Designing an antibody Fv against the addiction module toxin RelE

The target is the addiction module toxin RelE from the Patescibacteria group: MKVILTKHAEEKLKRKDIKKFKITKRKLRKFLENPRSRSKTKYGNFAVVDQIDQEHDVRIIYDIIEVGIKVITFHIARKQRYK

The starting Fv, with its heavy (H:) and light (L:) chains each numbered sequentially: VH: QVQLQQSGADLVRPGASVKLSCTASGFTFRLSAMHWVKQRPEQGLEWIGRIIPVFGDTKYAPKFQDKATLTADTSSNTAYLQLSSLTSEDTAVYYCGRIGYDVSWGQGTTLTVSS VL: DIVMTQSQKLMSTSVGDRVSITCKASQIVNTDLAWYQQKPGQSPKPLIYLASKRHTGVPDRFTGSGSGTDFTLTINNVQSDDLADYFCLQYKSYPYTFGAGTKLELK

The two are predicted to dock like this:
């Protein structure tokens, strides 16, 4: 499975507040293949959610394109206690 | 090795329905766009639609919207094309596959609709 | 719908020649363009994807070029094994659409 990032997603990986999570293409591929949850968004693309460390979840927004999976963006948030 | 094995040739009567199958191996089927294409000898190639198996998410060409139904079974890595209310215009070879950077078209299924 | 026009339906050539098969899109498709080869009684064989990238096992005498609306498949040093129908496909926008094909035959 080929994973391609948008320029926006690549630049987001370089942010100081994001670099500490050490997100690699291999890690993104694992999240995309076998996430905790998977859904469609109201904008017609797709999302996965998984735990990225003990205190945080990641939500990855992506499209399925003919040359692979295109990661559009992602968000990191604290885990919700009740989920 | 990527492989797509399609169901065998079929002969059916007008008005009936048929369900064609396409079994995949060698790639991540559940996350791949799986396409179906119709070919008639003198009318060339027509894109029917595609499915994303993990969601059952479909897109259809407008002329096939009321003719074709795409489904997928991720446990068997099999995509299905169901054709309804068959007429002689549905006599064709049908291909399944992926479009883009990998070679992944099946061998084709010949459907003949005849009285 | 995006109409894909292959203006030549039939091209006659000789072994060793260079031929160019054209495909024009009615709207911009960037580089989301593929080329297929089909011989009688066989499935279409993918040749080119992303307008210019050869599929695995495709000889380098096949080259794809173009972007936007105007695309060319060039076959250098034509072999008898290259006698076939050639189709372009745009996969930029739904519904995906094929050209009507260009048949390559020997003189």
């Amino acid at each position: 499975m080929k994973v391609i990032l948008t320029k926006h997603a690549e630049e987001k990986l370089k942010r100081k507040d994001i670099k500490k999570f050490k997100i690699t293409k291999r890690k993104l591929r694992k999240f995309l293949e076998n996430p905790r949850s998977r859904s469609k968004t109201k904008y017609g693309n797709f999302a996965v959610v998984d735990q990225i460390d003990q205190e945080h979840d990641v939500r990855i927004i992506y499209d399925i394109i003919e040359v692979g999976i295109k990661v559009i963006t992602f968000h990191i948030a604290r885990k919700q206690r009740y989920k | 090795q990527v492989q797509l094995q399609q169901s065998g040739a079929d002969l059916v009567r007008p008005g009936a329905s048929v369900k064609l199958s396409c079994t995949a191996s060698g790639f991540t089927f559940r996350l791949s766009a799986m396409h179906w294409v119709k070919q008639r000898p003198e009318q060339g190639l027509e894109w029917i639609g595609r499915i994303i198996p993990v969601f059952g998410d479909t897109k259809y060409a407008p002329k096939f919207q009321d003719k074709a139904t795409l489904t997928a079974d991720t446990s068997s890595n099999t995509a299905y094309l169901q054709l309804s209310s068959l007429t002689s215009e549905d006599t064709a070879v049908y291909y399944c596959g992926r479009i883009g950077y990998d070679v992944s078209w099946g061998q084709g299924t010949t459907l003949t609709v005849s009285s | 719908d995006i109409v894909m026009t292959q203006s030549q339906k039939l091209m006659s050539t000789s072994v060793g020649d260079r031929v160019s098969i054209t495909c024009k899109a009615s709207q911009i498709v960037n580089t989301d363009l593929a080329w297929y080869q089909q011989k009688p009684g066989q499935s279409p064989k993918p040749l080119i994807y992303l307008a210019s990238k050869r599929h695995t096992g495709v000889p380098d005498r096949f080259t794809g070029s173009g972007s936007g609306t105007d695309f060319t498949l060039t076959i250098n040093n034509v072999q008898s094994d290259d006698l076939a129908d050639y189709f372009c496909l745009q996969y930029k926008s739904y519904p995906y659409t094929f050209g009507a094909g260009t048949k390559l035959e020997l003189k």

Nothing here comes from a binding experiment; every structure and every effect is a prediction.

1. H:Leu31→Trp is predicted to impair binding severely. In the starting design, which is our first working design, this CDR-H1 leucine rests against the target's Glu33 and Ile69 (residues without a prefix always belong to the target). The mutant cannot be placed on the target with confidence, so it has no new contacts to read. The large, rigid indole may fit poorly where the flexible leucine sat.

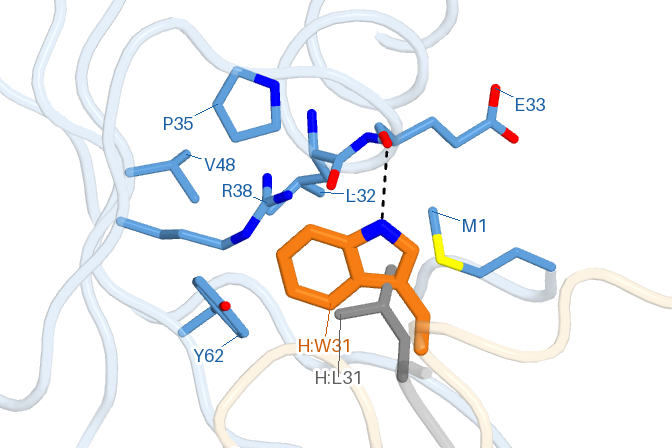
H:Leu31→Trp near target Leu32, Glu33 and Tyr62, with the old side chain in gray, the new one in orange and target residues in blue. Throughout, dashed lines are the polar contacts of just the one model drawn; the discussion ignores those that don't recur across predictions.

2. H:Leu31→Trp + H:Tyr101→Trp + L:Tyr91→Arg also brings a steep fall in predicted binding. Originally, H:Tyr101 in CDR-H3 lies against Val67, and L:Tyr91 in CDR-L3 against Glu66. An arginine beside a glutamate looks attractive on paper, but no reliable pose emerges to show a salt bridge. Since H:Trp31 was damaging alone, we learn little about the other replacements.

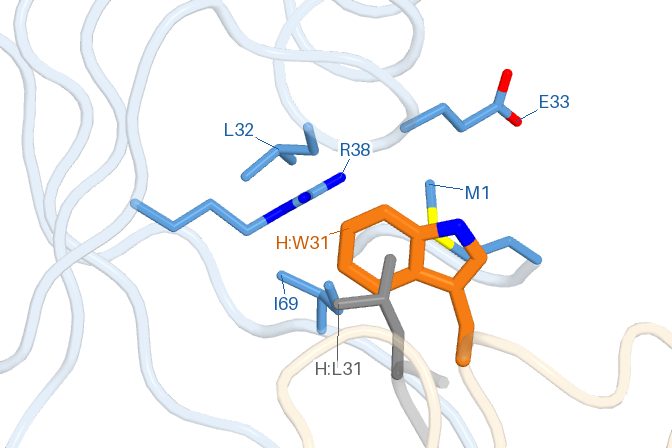
H:Leu31→Trp with target Met1, Leu32, Glu33, Arg38 and Ile69.

3. H:Leu31→Ser + H:Ile52→Asn + L:Tyr91→Leu is predicted to impair binding greatly. H:Ile52, in CDR-H2, normally covers Phe46 and Ile64, a hydrophobic patch on the target's strands. Both heavy-chain replacements trade nonpolar side chains for polar ones, which could weaken packing, while the light chain loses a ring beside Glu66. The pose is uncertain, and the effects cannot be separated.

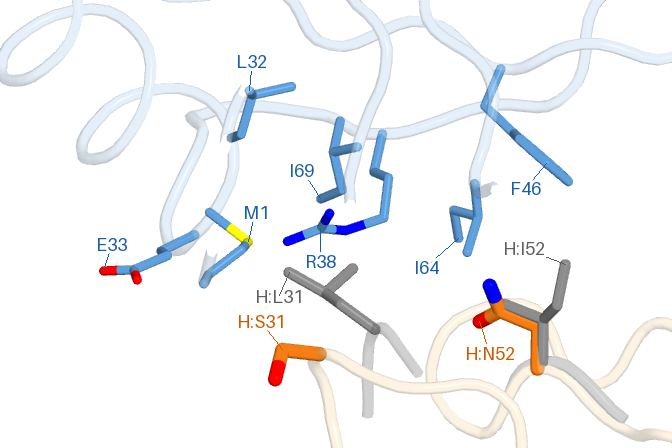
H:Leu31→Ser and H:Ile52→Asn, overlaid on the earlier design's pose, near target Glu33, Phe46, Ile64 and Ile69.

4. With H:Arg30→Ile + L:Leu50→Met + L:Tyr91→Asp, predicted binding is again much weaker. H:Arg30 in CDR-H1 hydrogen-bonds to the backbone of Glu33, though it sits close to the like-charged Arg38, and L:Leu50 in CDR-L2 touches Val67. Isoleucine cannot make that side-chain bond, and aspartate might repel Glu66. Without a dependable pose, these remain guesses.

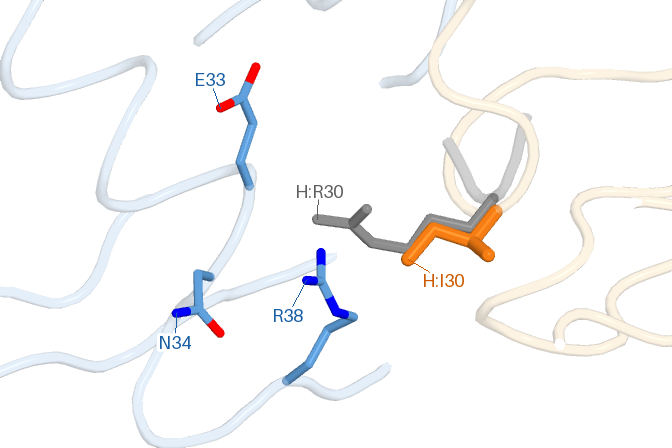
H:Arg30→Ile, overlaid on the earlier design's pose, with target Glu33, Asn34 and Arg38.

5. H:Leu31→Tyr is predicted to impair binding, plainly but less than tryptophan did. The leucine's packing against Glu33 and Ile69 gives way to an uncertain placement. Both rings tried here do worse than leucine, which suggests a preference for an aliphatic shape.

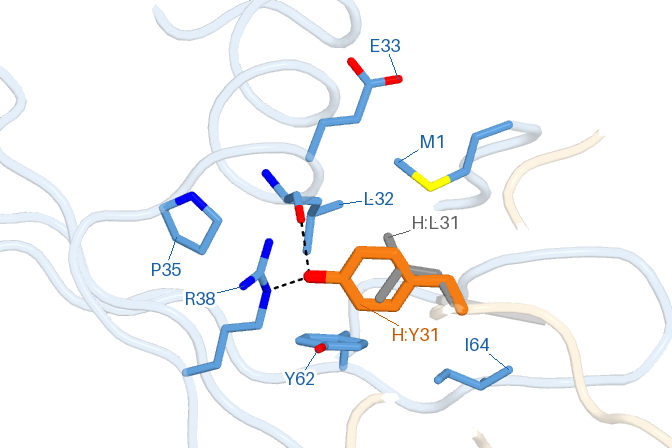
H:Leu31→Tyr among target residues including Leu32, Glu33, Tyr62 and Ile64.

6. L:Leu50→Phe causes a large loss of predicted binding. Leucine against Val67 is a simple pairing of branched hydrocarbons. Phenylalanine is also hydrophobic, but its flat ring may suit this target loop less well; no trustworthy pose is available to check. The starting design remains the working design.

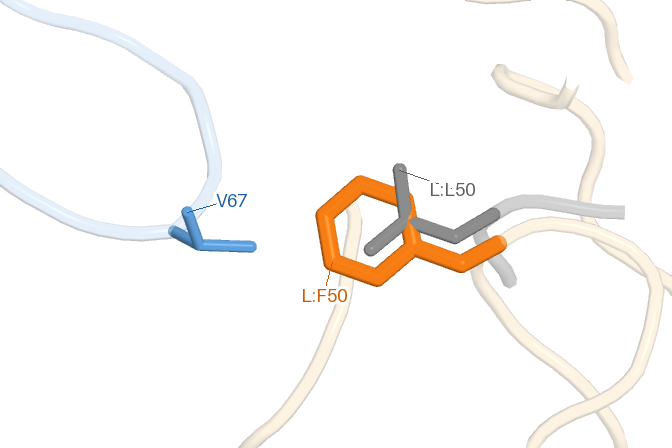
L:Leu50→Phe beside target Val67.

7. H:Val54→Trp is predicted to improve binding greatly. The CDR-H2 valine reached only Arg38, whereas tryptophan also spreads over Glu33 and Pro35. A broad ring pairs well with proline and with the long arginine side chain, which plausibly contributes. Elsewhere, H:Leu31 gains Met1, H:Asp57 gains Phe46, and H:Arg30 no longer crowds Arg38 with its like charge. This mutant becomes the working design.

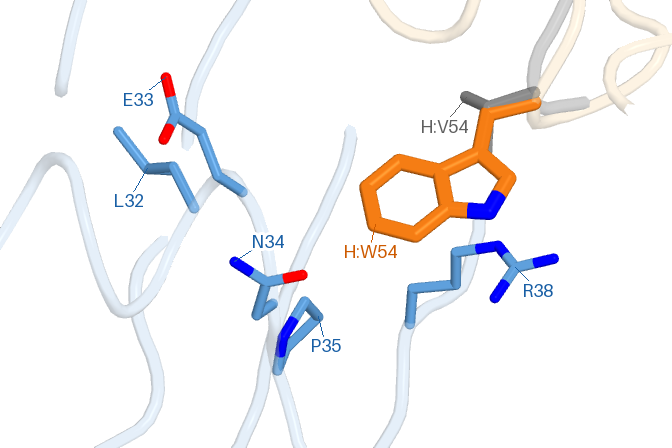
H:Val54→Trp with target Leu32, Glu33, Asn34, Pro35 and Arg38.

8. H:Arg30→Trp is predicted to impair binding sharply. The side chain that bonded to the Glu33 backbone is gone, and the model finds no convincing pose. One possibility is that the new indole competes with H:Trp54 for the surface around Pro35 and Arg38. We keep mutant 7.

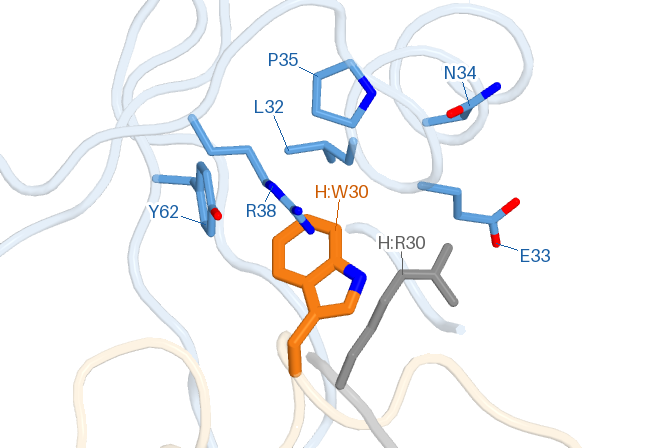
H:Arg30→Trp near target Glu33, Pro35, Arg38 and Tyr62.

9. H:Arg30→Trp + H:Ala33→Ile + H:Trp54→Gln is predicted to improve binding. H:Trp30 gives up the arginine's backbone bond and lies on Leu32, Pro35 and Arg38, taking over much of the surface H:Trp54 held. H:Gln54 instead touches Phe46 and hydrogen-bonds to Tyr62. In CDR-H1, where H:Ala33 only grazed Ile64 and Glu66, isoleucine fits against both and against Ile65. H:Leu31 trades Glu33 for Leu32 and Tyr62, while H:Ile52 loses Ile64 and H:Phe55 loses Arg38. The contrast with mutant 8 suggests that this patch has room for one tryptophan, although H:Ile33 may also account for the gain. All three replacements enter the working design.

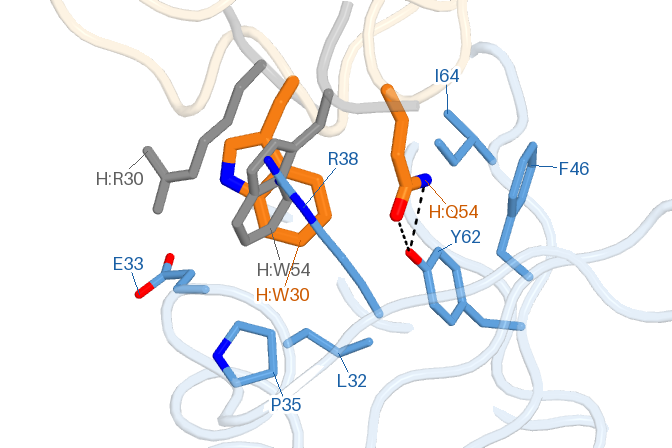
H:Trp54→Gln and H:Arg30→Trp near target Leu32, Pro35, Arg38, Phe46 and Tyr62.

10. H:Thr28→Ile + H:Val103→Gly + L:Tyr49→Phe yields a clear improvement in predicted binding. In CDR-H1, the threonine scarcely reached Glu33, while isoleucine settles against it, presumably using the glutamate's hydrocarbon stem. H:103 in CDR-H3 has no stable target contact before or after, and the framework position L:49 largely lets go of Val67. H:Leu31 also loses Leu32, and H:Gln54 loses Phe46. H:Ile28 supplies the visible gain, but it was not tested alone and cannot be given the credit. This is the new working design.

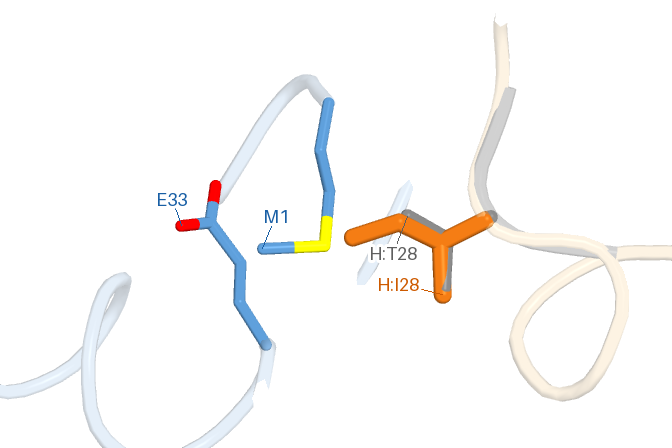
H:Thr28→Ile with target Met1 and Glu33.

11. H:Asp57→Arg leaves predicted binding essentially unchanged. The CDR-H2 aspartate formed a salt bridge with Lys40. Arginine instead hydrogen-bonds to the Gly44 backbone and leans on Gly44 and Phe46, while H:Gln54 regains Phe46. The new contacts may offset the lost bridge, or the bridge may be worth little. The working design keeps aspartate.

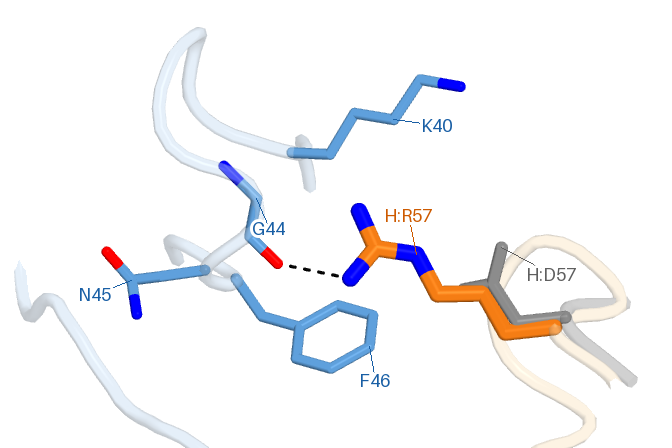
H:Asp57→Arg with target Lys40, Gly44, Asn45 and Phe46.

12. H:Leu31→Tyr + H:Ile33→Tyr + H:Phe55→Gln is predicted to impair binding heavily. H:Tyr31 keeps the leucine's partners Met1, Tyr62 and Ile69, adds Leu32 and Ile64, and bonds to the Leu32 backbone. H:Tyr33 keeps the isoleucine's packing and bonds to the Ile64 backbone. H:Ile52 and H:Gln54 gain contacts too. However, CDR-H2's H:Phe55 covered Ser39, Lys40 and Phe46, and glutamine retains only Phe46. H:Trp30 also leaves Pro35, H:Ile99 leaves Glu66, and the Lys40 salt bridge breaks. The tyrosines may be displacing their neighbours, a reminder that local gains can accompany a poorer overall fit.

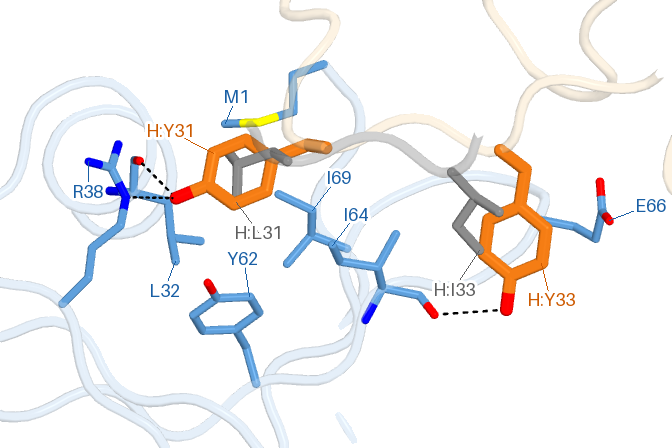
H:Leu31→Tyr and H:Ile33→Tyr near target Leu32, Tyr62, Ile64, Glu66 and Ile69.

13. H:Ile99→Leu makes no appreciable difference to predicted binding. Either side chain at this CDR-H3 position rests on Glu66, so the exact branching seems unimportant. Isoleucine stays.

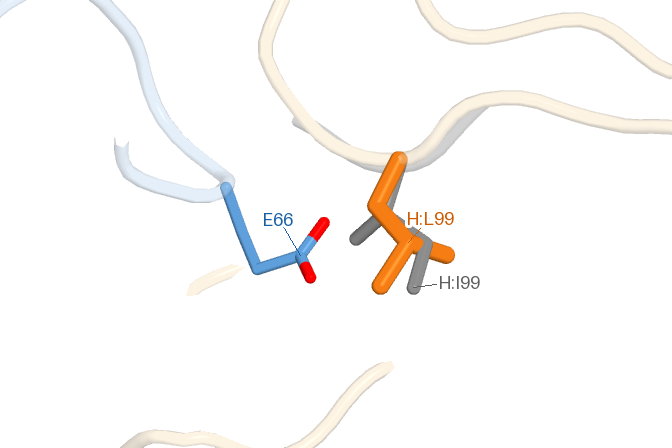
H:Ile99→Leu beside target Glu66.

14. H:Ile28→Lys + H:Leu31→Tyr + L:Tyr96→Lys produces a large drop in predicted binding. H:Lys28 abandons Glu33 and merely brushes Met1. In CDR-L3, L:Tyr96 both packed against Glu66 and hydrogen-bonded to it, whereas lysine hardly reaches it. Neither lysine, then, pairs with the nearby glutamate. H:Tyr31 repeats its contacts from mutant 12, and again H:Gln54 gains Phe46 and Ile64 while H:Trp30 loses Pro35. Any of the replacements could contribute, and none is kept.

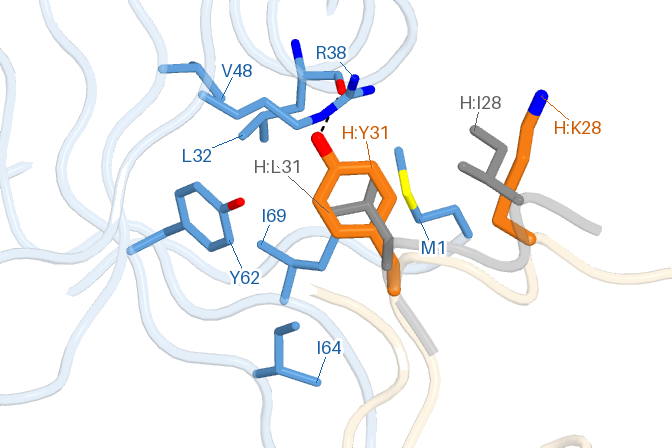
H:Leu31→Tyr and H:Ile28→Lys near target Met1, Leu32, Tyr62, Ile64 and Ile69.

15. H:Ser32→Asn + H:Phe55→Leu + L:Tyr91→Leu is predicted to impair binding substantially. H:32 in CDR-H1 only skims Ile64 either way. H:Leu55 holds Lys40 and Phe46 but misses Ser39, and L:Leu91 loses the tyrosine's contact with Glu66. Although H:Gln54 picks up Phe46, H:Ile99 comes off Glu66 and the Lys40 salt bridge disappears. Mutant 11 tolerated losing that bridge, so the reduced packing where the rings were is a likelier, though unproven, cause.

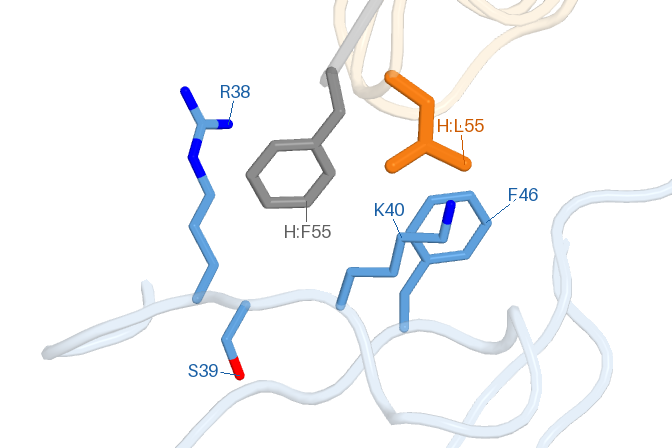
H:Phe55→Leu with target Arg38, Ser39, Lys40 and Phe46.

The best design overall is mutant 10, which has a confidently modelled interface and is predicted to bind far better than the start. It carries H:Thr28→Ile + H:Arg30→Trp + H:Ala33→Ile + H:Val54→Gln + H:Val103→Gly + L:Tyr49→Phe.

Its sequence is: VH: QVQLQQSGADLVRPGASVKLSCTASGFIFWLSIMHWVKQRPEQGLEWIGRIIPQFGDTKYAPKFQDKATLTADTSSNTAYLQLSSLTSEDTAVYYCGRIGYDGSWGQGTTLTVSS VL: DIVMTQSQKLMSTSVGDRVSITCKASQIVNTDLAWYQQKPGQSPKPLIFLASKRHTGVPDRFTGSGSGTDFTLTINNVQSDDLADYFCLQYKSYPYTFGAGTKLELK

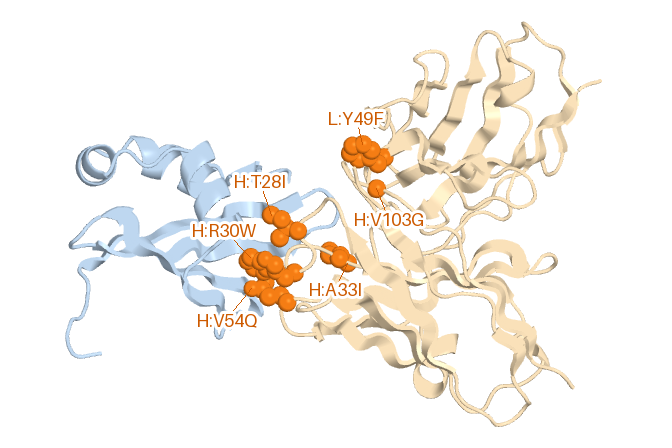
The whole final complex, with the target in pale blue, the binder in pale orange and side chains that differ from the start as orange spheres.

What does this target want from a binder? The predictions favor a single large aromatic over Pro35 and Arg38, supplied from H:30 or H:54. With tryptophan at H:30, glutamine at H:54 can bond to Tyr62. Branched aliphatic residues suit the neighbouring surface: H:Ile28 on Glu33, H:Leu31 on Met1, Tyr62 and Ile69, and H:Ile33 on Ile64, Ile65 and Glu66. H:Phe55 covers the strands at Ser39, Lys40 and Phe46, while H:57 accepts aspartate or arginine.

The predictions also favor keeping the Glu66–Val67 loop enclosed. H:His35 and L:Tyr96 hydrogen-bond to Glu66, with L:Tyr91 and an isoleucine or leucine at H:99 packed against it. L:Leu50 and H:Tyr101 hold Val67, and the latter also reaches Lys2.

The clearest things to avoid, by these predictions, are rings at H:31, phenylalanine at L:50, and tryptophans at H:30 and H:54 together. Replacing H:Phe55, L:Tyr91 or L:Tyr96 also fared badly, as did placing positive charges beside the target's glutamates, though these were only tried in combinations.